An antibody binding this site on an XRE family transcriptional regulator from Planctomycetota faced a mixed chemical problem: small hydrophobic patches lay among charged side chains and exposed loop backbone, whose polar groups are costly to bury without partners.

Target sequence: MDNMNLTQSLKAAAKRSGLSMLAISKATGLNYQTVHGFLKGERDIALSSAVKLADVLDLELRPKASKASKAAGTSKKGGR

Starting antibody Fv: VH: EVQLLESGGGLVQPGGSLRLSCAASGFGVSDARMSWVRQAPGKGLEWVSAITRLLGNTYYADSVKGRFTISRDNSKNTLYLQMNSLRAEDTAVYYCAKLTSDDDYWGQGTLVTVSS VL: DIQMTQSPSSLSASVGDRVTITCRASQSIDRALNWYQQKPGKAPKLLIYAADSLESGVPSRFSGSGSGTDFTLTISSLQPEDFATYYCQQTYDPEKFTFGQGTKVEIK

Co-folded model of the target and the binder:
């Protein structure tokens, strides 16, 4: 798995969700400092934590040209 | 490119069962959160059920919990909604939806009518 | 469960009018709120995500605002194609994505 693509995708999904980092922490059950450090780019996270984030943030992880792409205008999004 | 096509709707008596199918193309049903949303004739949208992408957790509205089961079959690229113990209030158009951080796609719906 | 209450339930307006629809959540949902448009016989279409972000391909006359519990969808100059029912949806609770009851906008 390309860690750069997954990290960028998770950050973008977090932004598009409209959730605060605290809300993400509660929804995933992950420690707030873990969520904060990861989303601010200060540290990596375990794969099991990334899975929880991806499921809460509704991240689609299939290969496609626009996945790590431009602004929100190239894909539809919403926390779902 | 992404298409969702619901089928399996119809007329069924109260207490009966029906299985809805949602055939997906342009993506794999296990690549995204998938949801069922229904709309009774002349009424608003009601979220029914979802299955998460990676963990496969399933969630249900209280009105259907214990009676409906969401599932997916990757070999057929199809999402299902098994509906048991159907009631008149389950009468609705049922939409299949791909709801992700990148995009939202909806099928055209399939009508389920629960009537004596 | 998070209850979403829309106001008004219906309204009539003329082409060119400014239309405002509100949505209230029973608890704070941050900015995790979508607005959908649904025309008769069609599936819903996403207009706004994260409370105020315009979905690609949606005309700029649509805008959203709010955070916490109170949210607004505005159509700055109503067009004939905007005759539809509008729904808000909370996405704060990843287990249950509940909708408001809808607001029907009719053209006079």

All structures here were predicted, and every binding outcome was computed from them rather than measured. Numbering is sequential along each chain; antibody residues are marked heavy or light, and the others belong to the target.

The first candidate changed heavy Ser101 to Gln and light Tyr92 to Glu. The serine had touched target Ala13 and made backbone hydrogen bonds to Arg16 and Asp58, while the tyrosine rested on Leu19 and Ala23. Predicted affinity decreased sharply from the starting baseline. No reliable pose emerged to show why.

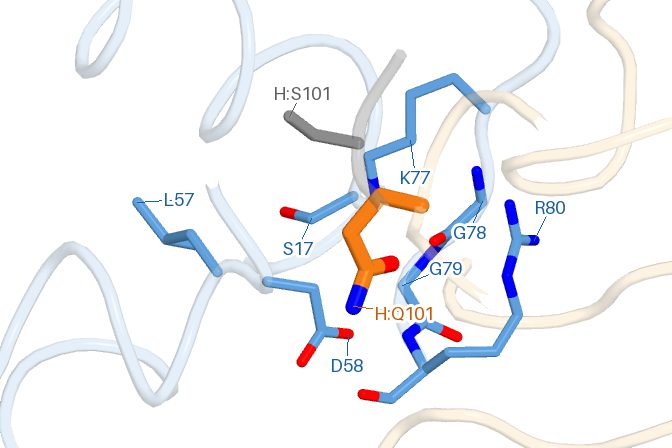
Heavy Ser101 to Gln, overlaid on the baseline pose near target Ser17, Leu57 and Asp58, with the old side chain gray, the new orange and the target blue. These views use one predicted model apiece and draw its polar contacts as dashes; the text follows the consensus of the predictions, so the two can differ.

Next came heavy Leu99 to Arg and heavy Asp104 to Glu. The leucine had grazed target Asp58, and the aspartate had no steady partner. The pair gave a predicted gain and became the baseline. The arginine only brushed Asp58 and the glutamate Lys77, while the pose shifted and heavy Lys98 lost its salt bridge to Glu60. Complementary charges may have helped, but these faint contacts explained little.

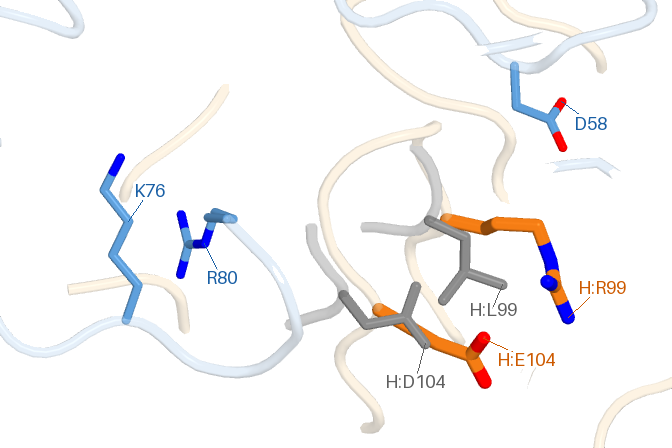
Heavy Leu99 to Arg and heavy Asp104 to Glu, with target Asp58, Lys76 and Arg80.

Light Asp30 to Asn altered a hydrogen-bond partner of target Ser20, and light Ser53 to Tyr enlarged a residue without lasting contacts. The candidate underperformed in silico. Asparagine kept the hydrogen bonds and tyrosine reached Lys15, but packing on Ser20 disappeared, as did that of light Ala32 on Leu19, suggesting a looser hold on this loop.

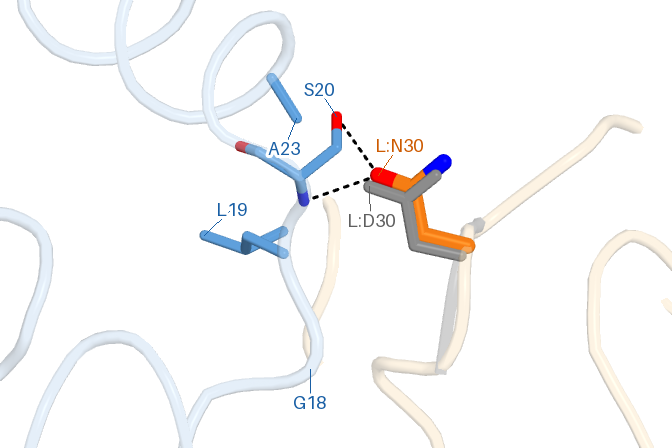
Light Asp30 to Asn, with target Gly18, Leu19 and Ser20.

Another candidate combined heavy Arg53 to Phe, heavy Arg99 to Asn, heavy Ser101 to Asn and heavy Tyr105 to Gln. The arginines had met target Leu61 and, faintly, Asp58, respectively; the serine held Ala13, Arg16 and Asp58, and the tyrosine nothing steadily. A large predicted loss followed. Yet phenylalanine lay against Ala54, Leu59 and Leu61, and heavy Asn101 added hydrogen bonds, so the contacts did not account for it.

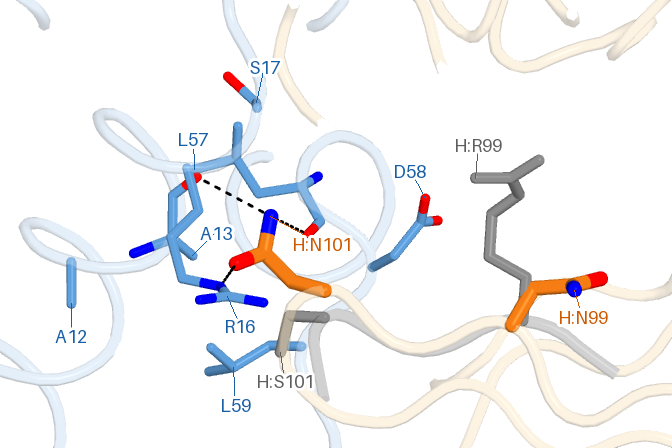
Heavy Ser101 to Asn and heavy Arg99 to Asn, with target Ala13, Arg16 and Asp58.

Light Asp30 to Asn, at the target Ser20 contact, was then paired with light Glu95 to Phe, which had no regular partner. Predicted affinity decreased steeply. The complex could not be modelled with confidence, leaving the cause open.

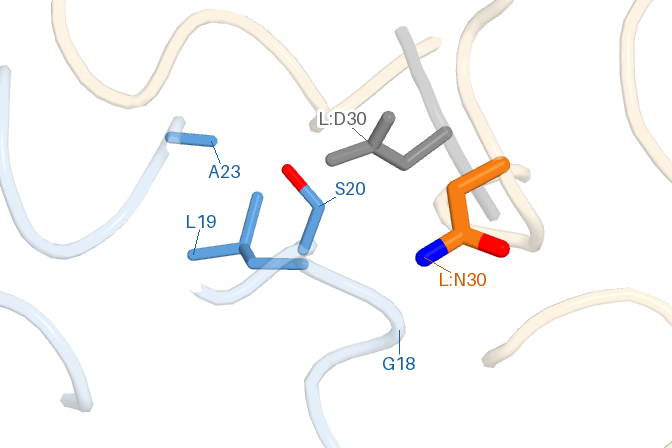
Light Asp30 to Asn, with target Leu19, Ser20 and Ala23.

Heavy Glu104 to Lys and light Ser56 to Asp changed residues that skimmed target Lys77 and Gly78, respectively. This candidate underperformed badly in silico and had no dependable pose. Repulsion between the new lysine and the target's basic tail was one possible cause.

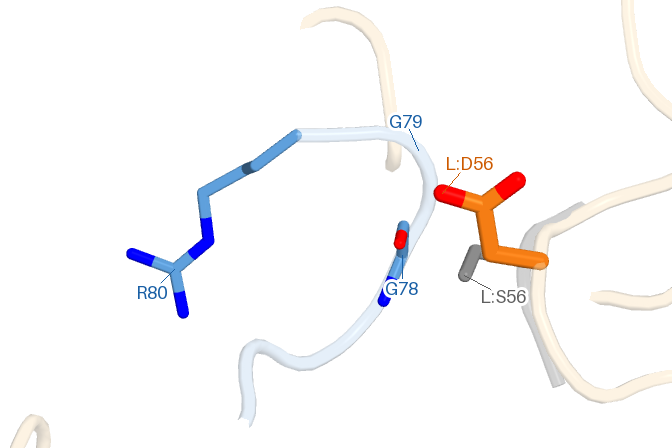
Light Ser56 to Asp, overlaid on the baseline pose near target Gly78, Gly79 and Arg80.

Heavy Tyr105 to Leu accompanied light Arg31 to Tyr. The original tyrosine lacked stable contacts, whereas the arginine lay against target Gly18 and bonded to it backbone to backbone. The predicted loss was large, with no trustworthy structure to interpret.

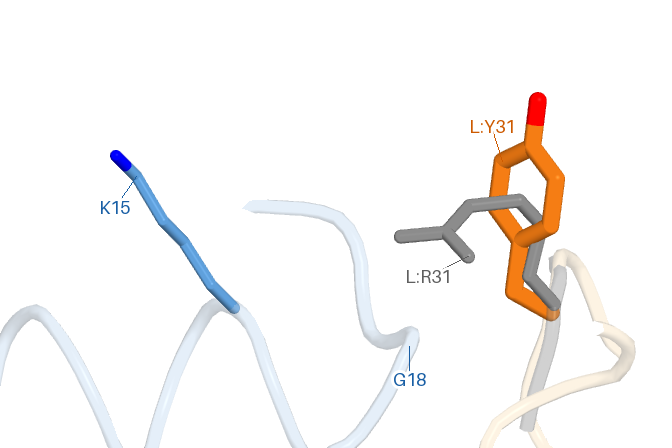
Light Arg31 to Tyr, overlaid on the baseline pose near target Lys15 and Gly18.

The next candidate joined heavy Ser101 to Gln, light Asp30 to Asn, light Tyr92 to Glu and light Phe97 to Tyr. The serine had engaged target Ala13, Arg16 and Asp58, the aspartate Ser20, and the tyrosine Leu19 and Ala23; the phenylalanine had no steady contact. The combination outperformed the baseline in silico and replaced it.

Heavy Gln101 hydrogen-bonded to Arg16, kept the Asp58 backbone bond and reached Leu59. Light Asn30 bonded to the backbone of Gly18 and Leu19, light Glu92 took over the bonds to Ser20, and light Tyr97 stayed unengaged. This sharing of polar partners plausibly suited the exposed loop. Three of these substitutions had appeared in losing candidates, so their value apparently depended on the surrounding sequence.

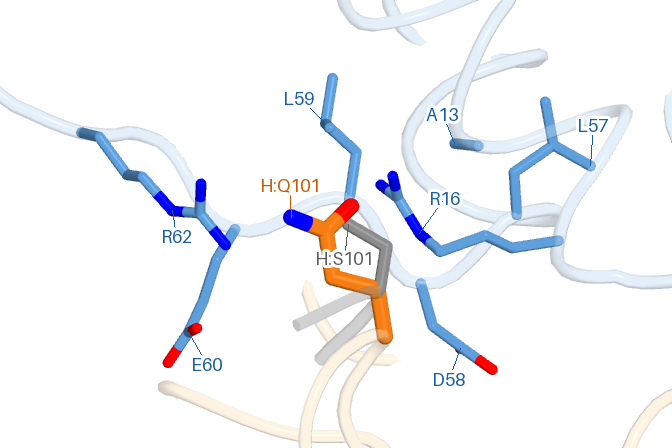
Heavy Ser101 to Gln, with target Arg16, Asp58 and Leu59.

Heavy Thr52 to Ile, heavy Arg53 to Asn, heavy Arg99 to Lys and light Tyr49 to Glu followed. The first two residues had hydrogen-bonded to target Asp55, the second also to Leu59, while the others grazed Asp58 and Arg16. Predicted affinity decreased greatly, and no clear pose formed. Isoleucine lacks threonine's hydroxyl, which may have deprived Asp55 of a partner.

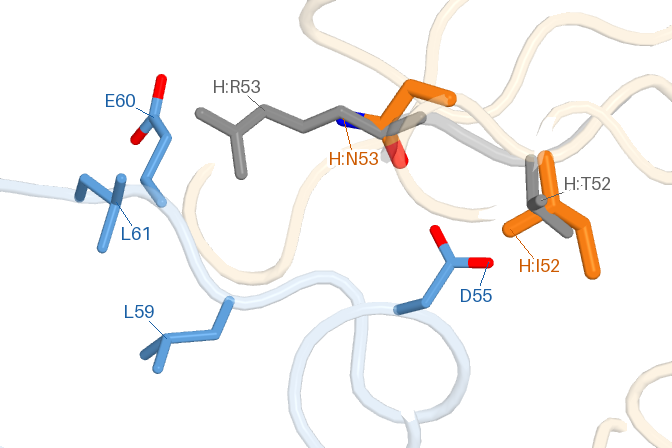
Heavy Arg53 to Asn and heavy Thr52 to Ile, overlaid on the baseline pose near target Asp55 and Leu59.

Light Glu92 to Tyr reverted a residue touching target Ser20 and Ala23, alongside light Glu95 to Phe at an unengaged position. The result was a large predicted loss and an uncertain pose. Losing the Ser20 bonds could have mattered, although both candidates containing light Phe95 fared poorly.

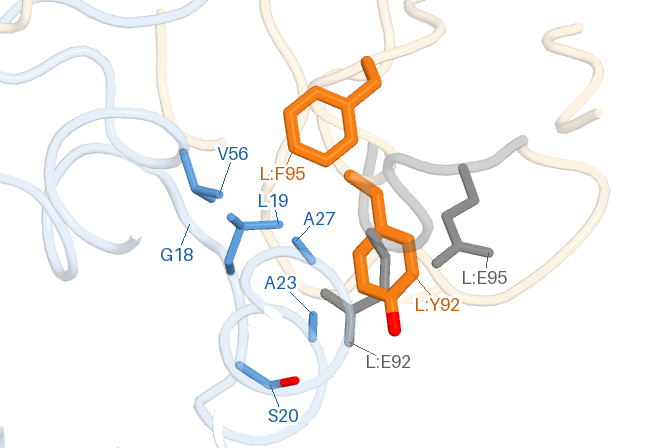
Light Glu92 to Tyr and light Glu95 to Phe, with target Ser20, Ala23 and Ala27.

Another candidate carried heavy Gln101 to Ser, heavy Asp102 to Tyr, light Glu92 to Tyr and light Asp93 to Lys. The glutamine had contacted target Arg16, Asp58 and Leu59, and the glutamate Ser20 and Ala23. Heavy Asp102 had formed a salt bridge with Arg62 close to Glu60, while light Asp93 had no steady partner. The candidate underperformed by a wide margin in silico. Serine regained Ala13 and heavy Tyr102 leaned on Glu60 and Arg62, but light Tyr92 traded the Ser20 bonds for packing, and light Asn30 lost Leu19. Disruption of that polar network was a plausible cause.

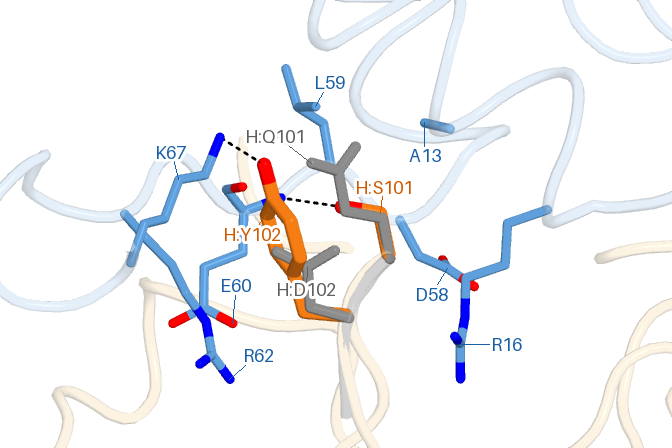
Heavy Gln101 to Ser and heavy Asp102 to Tyr, with the baseline overlaid on the new pose near target Arg16, Glu60 and Arg62.

Light Ile29 to Thr, light Ala32 to Leu, light Thr91 to His and light Pro94 to Glu came together. The alanine had bonded to target Gly18 and nestled against Leu19, the isoleucine and threonine skirted that stretch, and the proline touched Ala27. Predicted affinity decreased sharply. With no reliable pose, crowding of the loop by leucine and histidine remained conjecture.

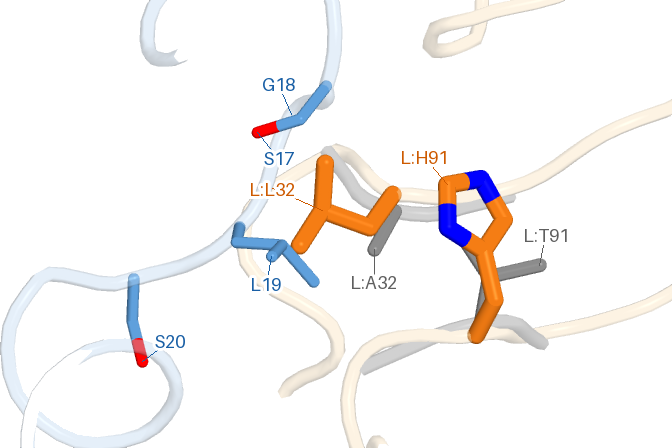
Light Ala32 to Leu and light Thr91 to His, overlaid on the baseline pose near target Ser17, Gly18 and Leu19.

Light Arg31 to Tyr, at the target Gly18 contact, returned with light Thr91 to Gly, where threonine had brushed Ser17 and Leu19. The pair brought a large predicted loss. Tyrosine preserved the Gly18 contacts and glycine still grazed Leu19, though heavy Arg33 lost a hydrogen bond to the Val56 backbone. These modest changes left the size of the loss unexplained.

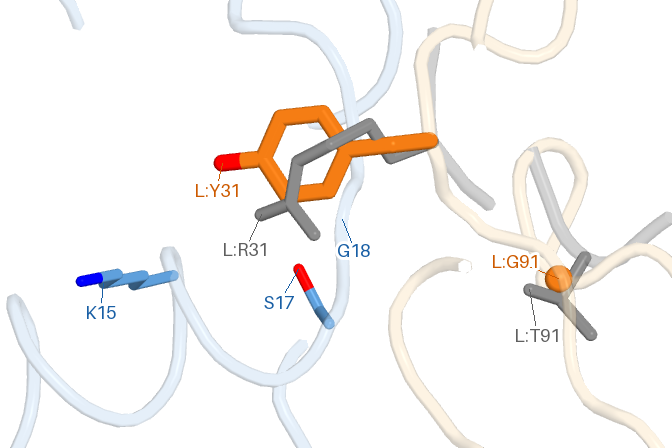
Light Arg31 to Tyr and light Thr91 to Gly, with target Lys15, Ser17 and Gly18.

Heavy Arg53 to Leu was combined with heavy Asp102 to Tyr. The arginine had bonded to target Asp55 and Leu59, and the aspartate paired with Arg62 beside the like-charged Glu60. Predicted affinity increased, and both substitutions entered the baseline. Leucine kept the backbone bond to Asp55 and packed against Asp55, Asp58 and Glu60, while tyrosine lightly touched Arg16, Leu59 and Glu60. Closer packing or reduced repulsion may have helped, although heavy Asp31 now approached Glu60.

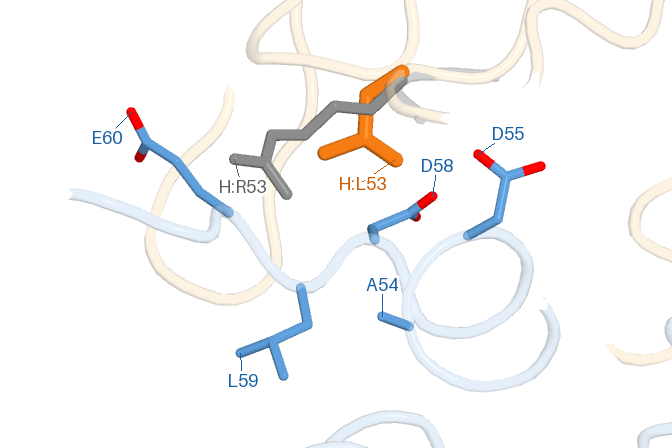
Heavy Arg53 to Leu, with the baseline overlaid on the new pose near target Asp55, Asp58 and Glu60.

Heavy Thr100 to Gly removed a side chain resting on target Glu60, and heavy Tyr102 to Asp replaced one skimming Arg16, Leu59 and Glu60. Predicted affinity was essentially unchanged, so the baseline stood. Glycine grazed Asp58, aspartate grazed Arg16, and heavy Gln101 lost its Arg16 packing and Asp58 bond. Why these losses cost so little was unclear.

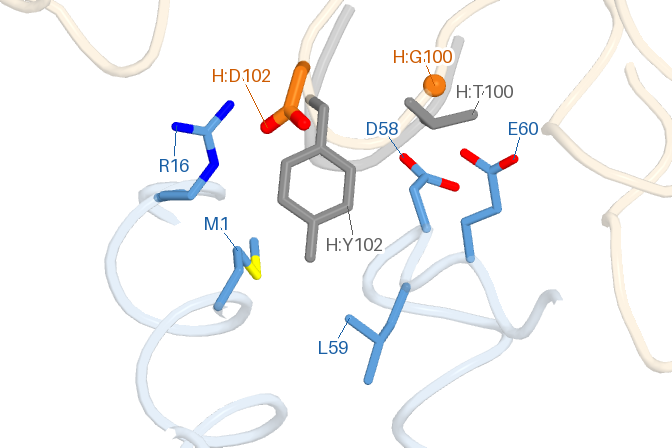
Heavy Tyr102 to Asp and heavy Thr100 to Gly, with target Arg16, Asp58 and Glu60.

Heavy Leu53 to Lys was tried with light Arg31 to Trp. The leucine had covered target Asp55, Asp58 and Glu60, and the arginine bonded to the backbone of Lys15 and Gly18. The predicted loss was large, and the pose unresolved. Every candidate with an aromatic residue at light position 31 did poorly, suggesting a preference for arginine, though none isolated that substitution.

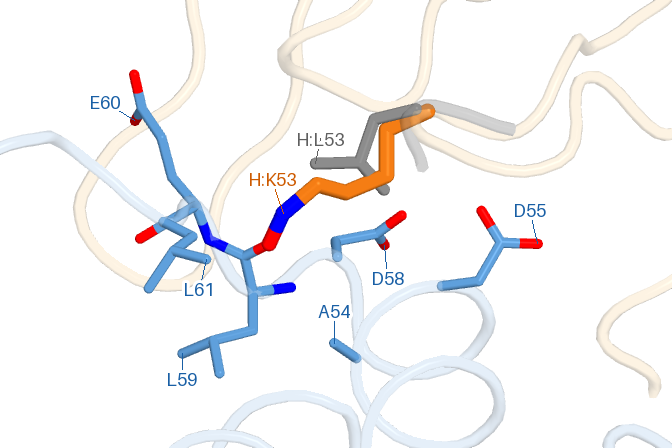
Heavy Leu53 to Lys, with target Asp55, Asp58 and Glu60.

The best design therefore carried heavy Leu53, Arg99, Gln101, Tyr102 and Glu104, with light Asn30, Glu92 and Tyr97. It far outperformed the starting antibody in silico and had a confidently modelled interface.

Final antibody Fv: VH: EVQLLESGGGLVQPGGSLRLSCAASGFGVSDARMSWVRQAPGKGLEWVSAITLLLGNTYYADSVKGRFTISRDNSKNTLYLQMNSLRAEDTAVYYCAKRTQYDEYWGQGTLVTVSS VL: DIQMTQSPSSLSASVGDRVTITCRASQSINRALNWYQQKPGKAPKLLIYAADSLESGVPSRFSGSGSGTDFTLTISSLQPEDFATYYCQQTEDPEKYTFGQGTKVEIK

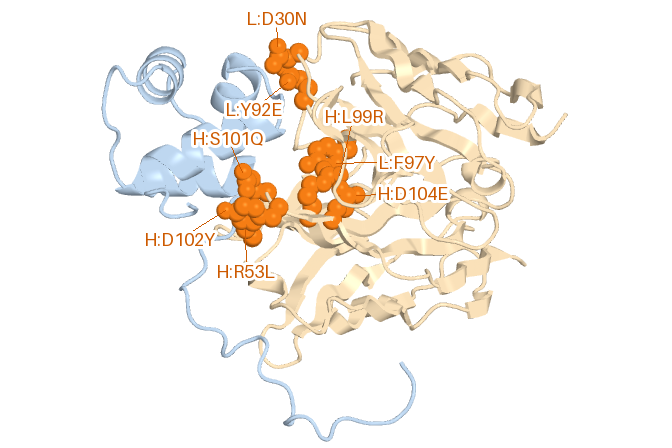
The final complex, with the target pale blue, the antibody pale orange and substituted side chains as orange spheres.

The predictions favored a hold on two regions. Around target Asp55 to Glu60, they retained a hydroxyl at heavy Thr52 and a salt bridge from heavy Arg33 to Asp58. Leucines at heavy positions 53 to 55 supplied packing and backbone bonds, while the long, neutral heavy Gln101 spanned Arg16 and Leu59. At the target's Gly18 to Ser20 loop, they favored polar light Asn30 and light Glu92 together, beside light Arg31 and a small light Ala32. Light Glu55 paired with Arg16, and light Pro94 covered Ala27.

The predictions disfavored combinations that put aromatics at light positions 31 or 95, added bulk beside the loop, placed lysine at heavy positions 53 or 104, or undid the established Ser20 bonds. Because substitutions always came in groups, these preferences applied to combinations more firmly than to any single residue.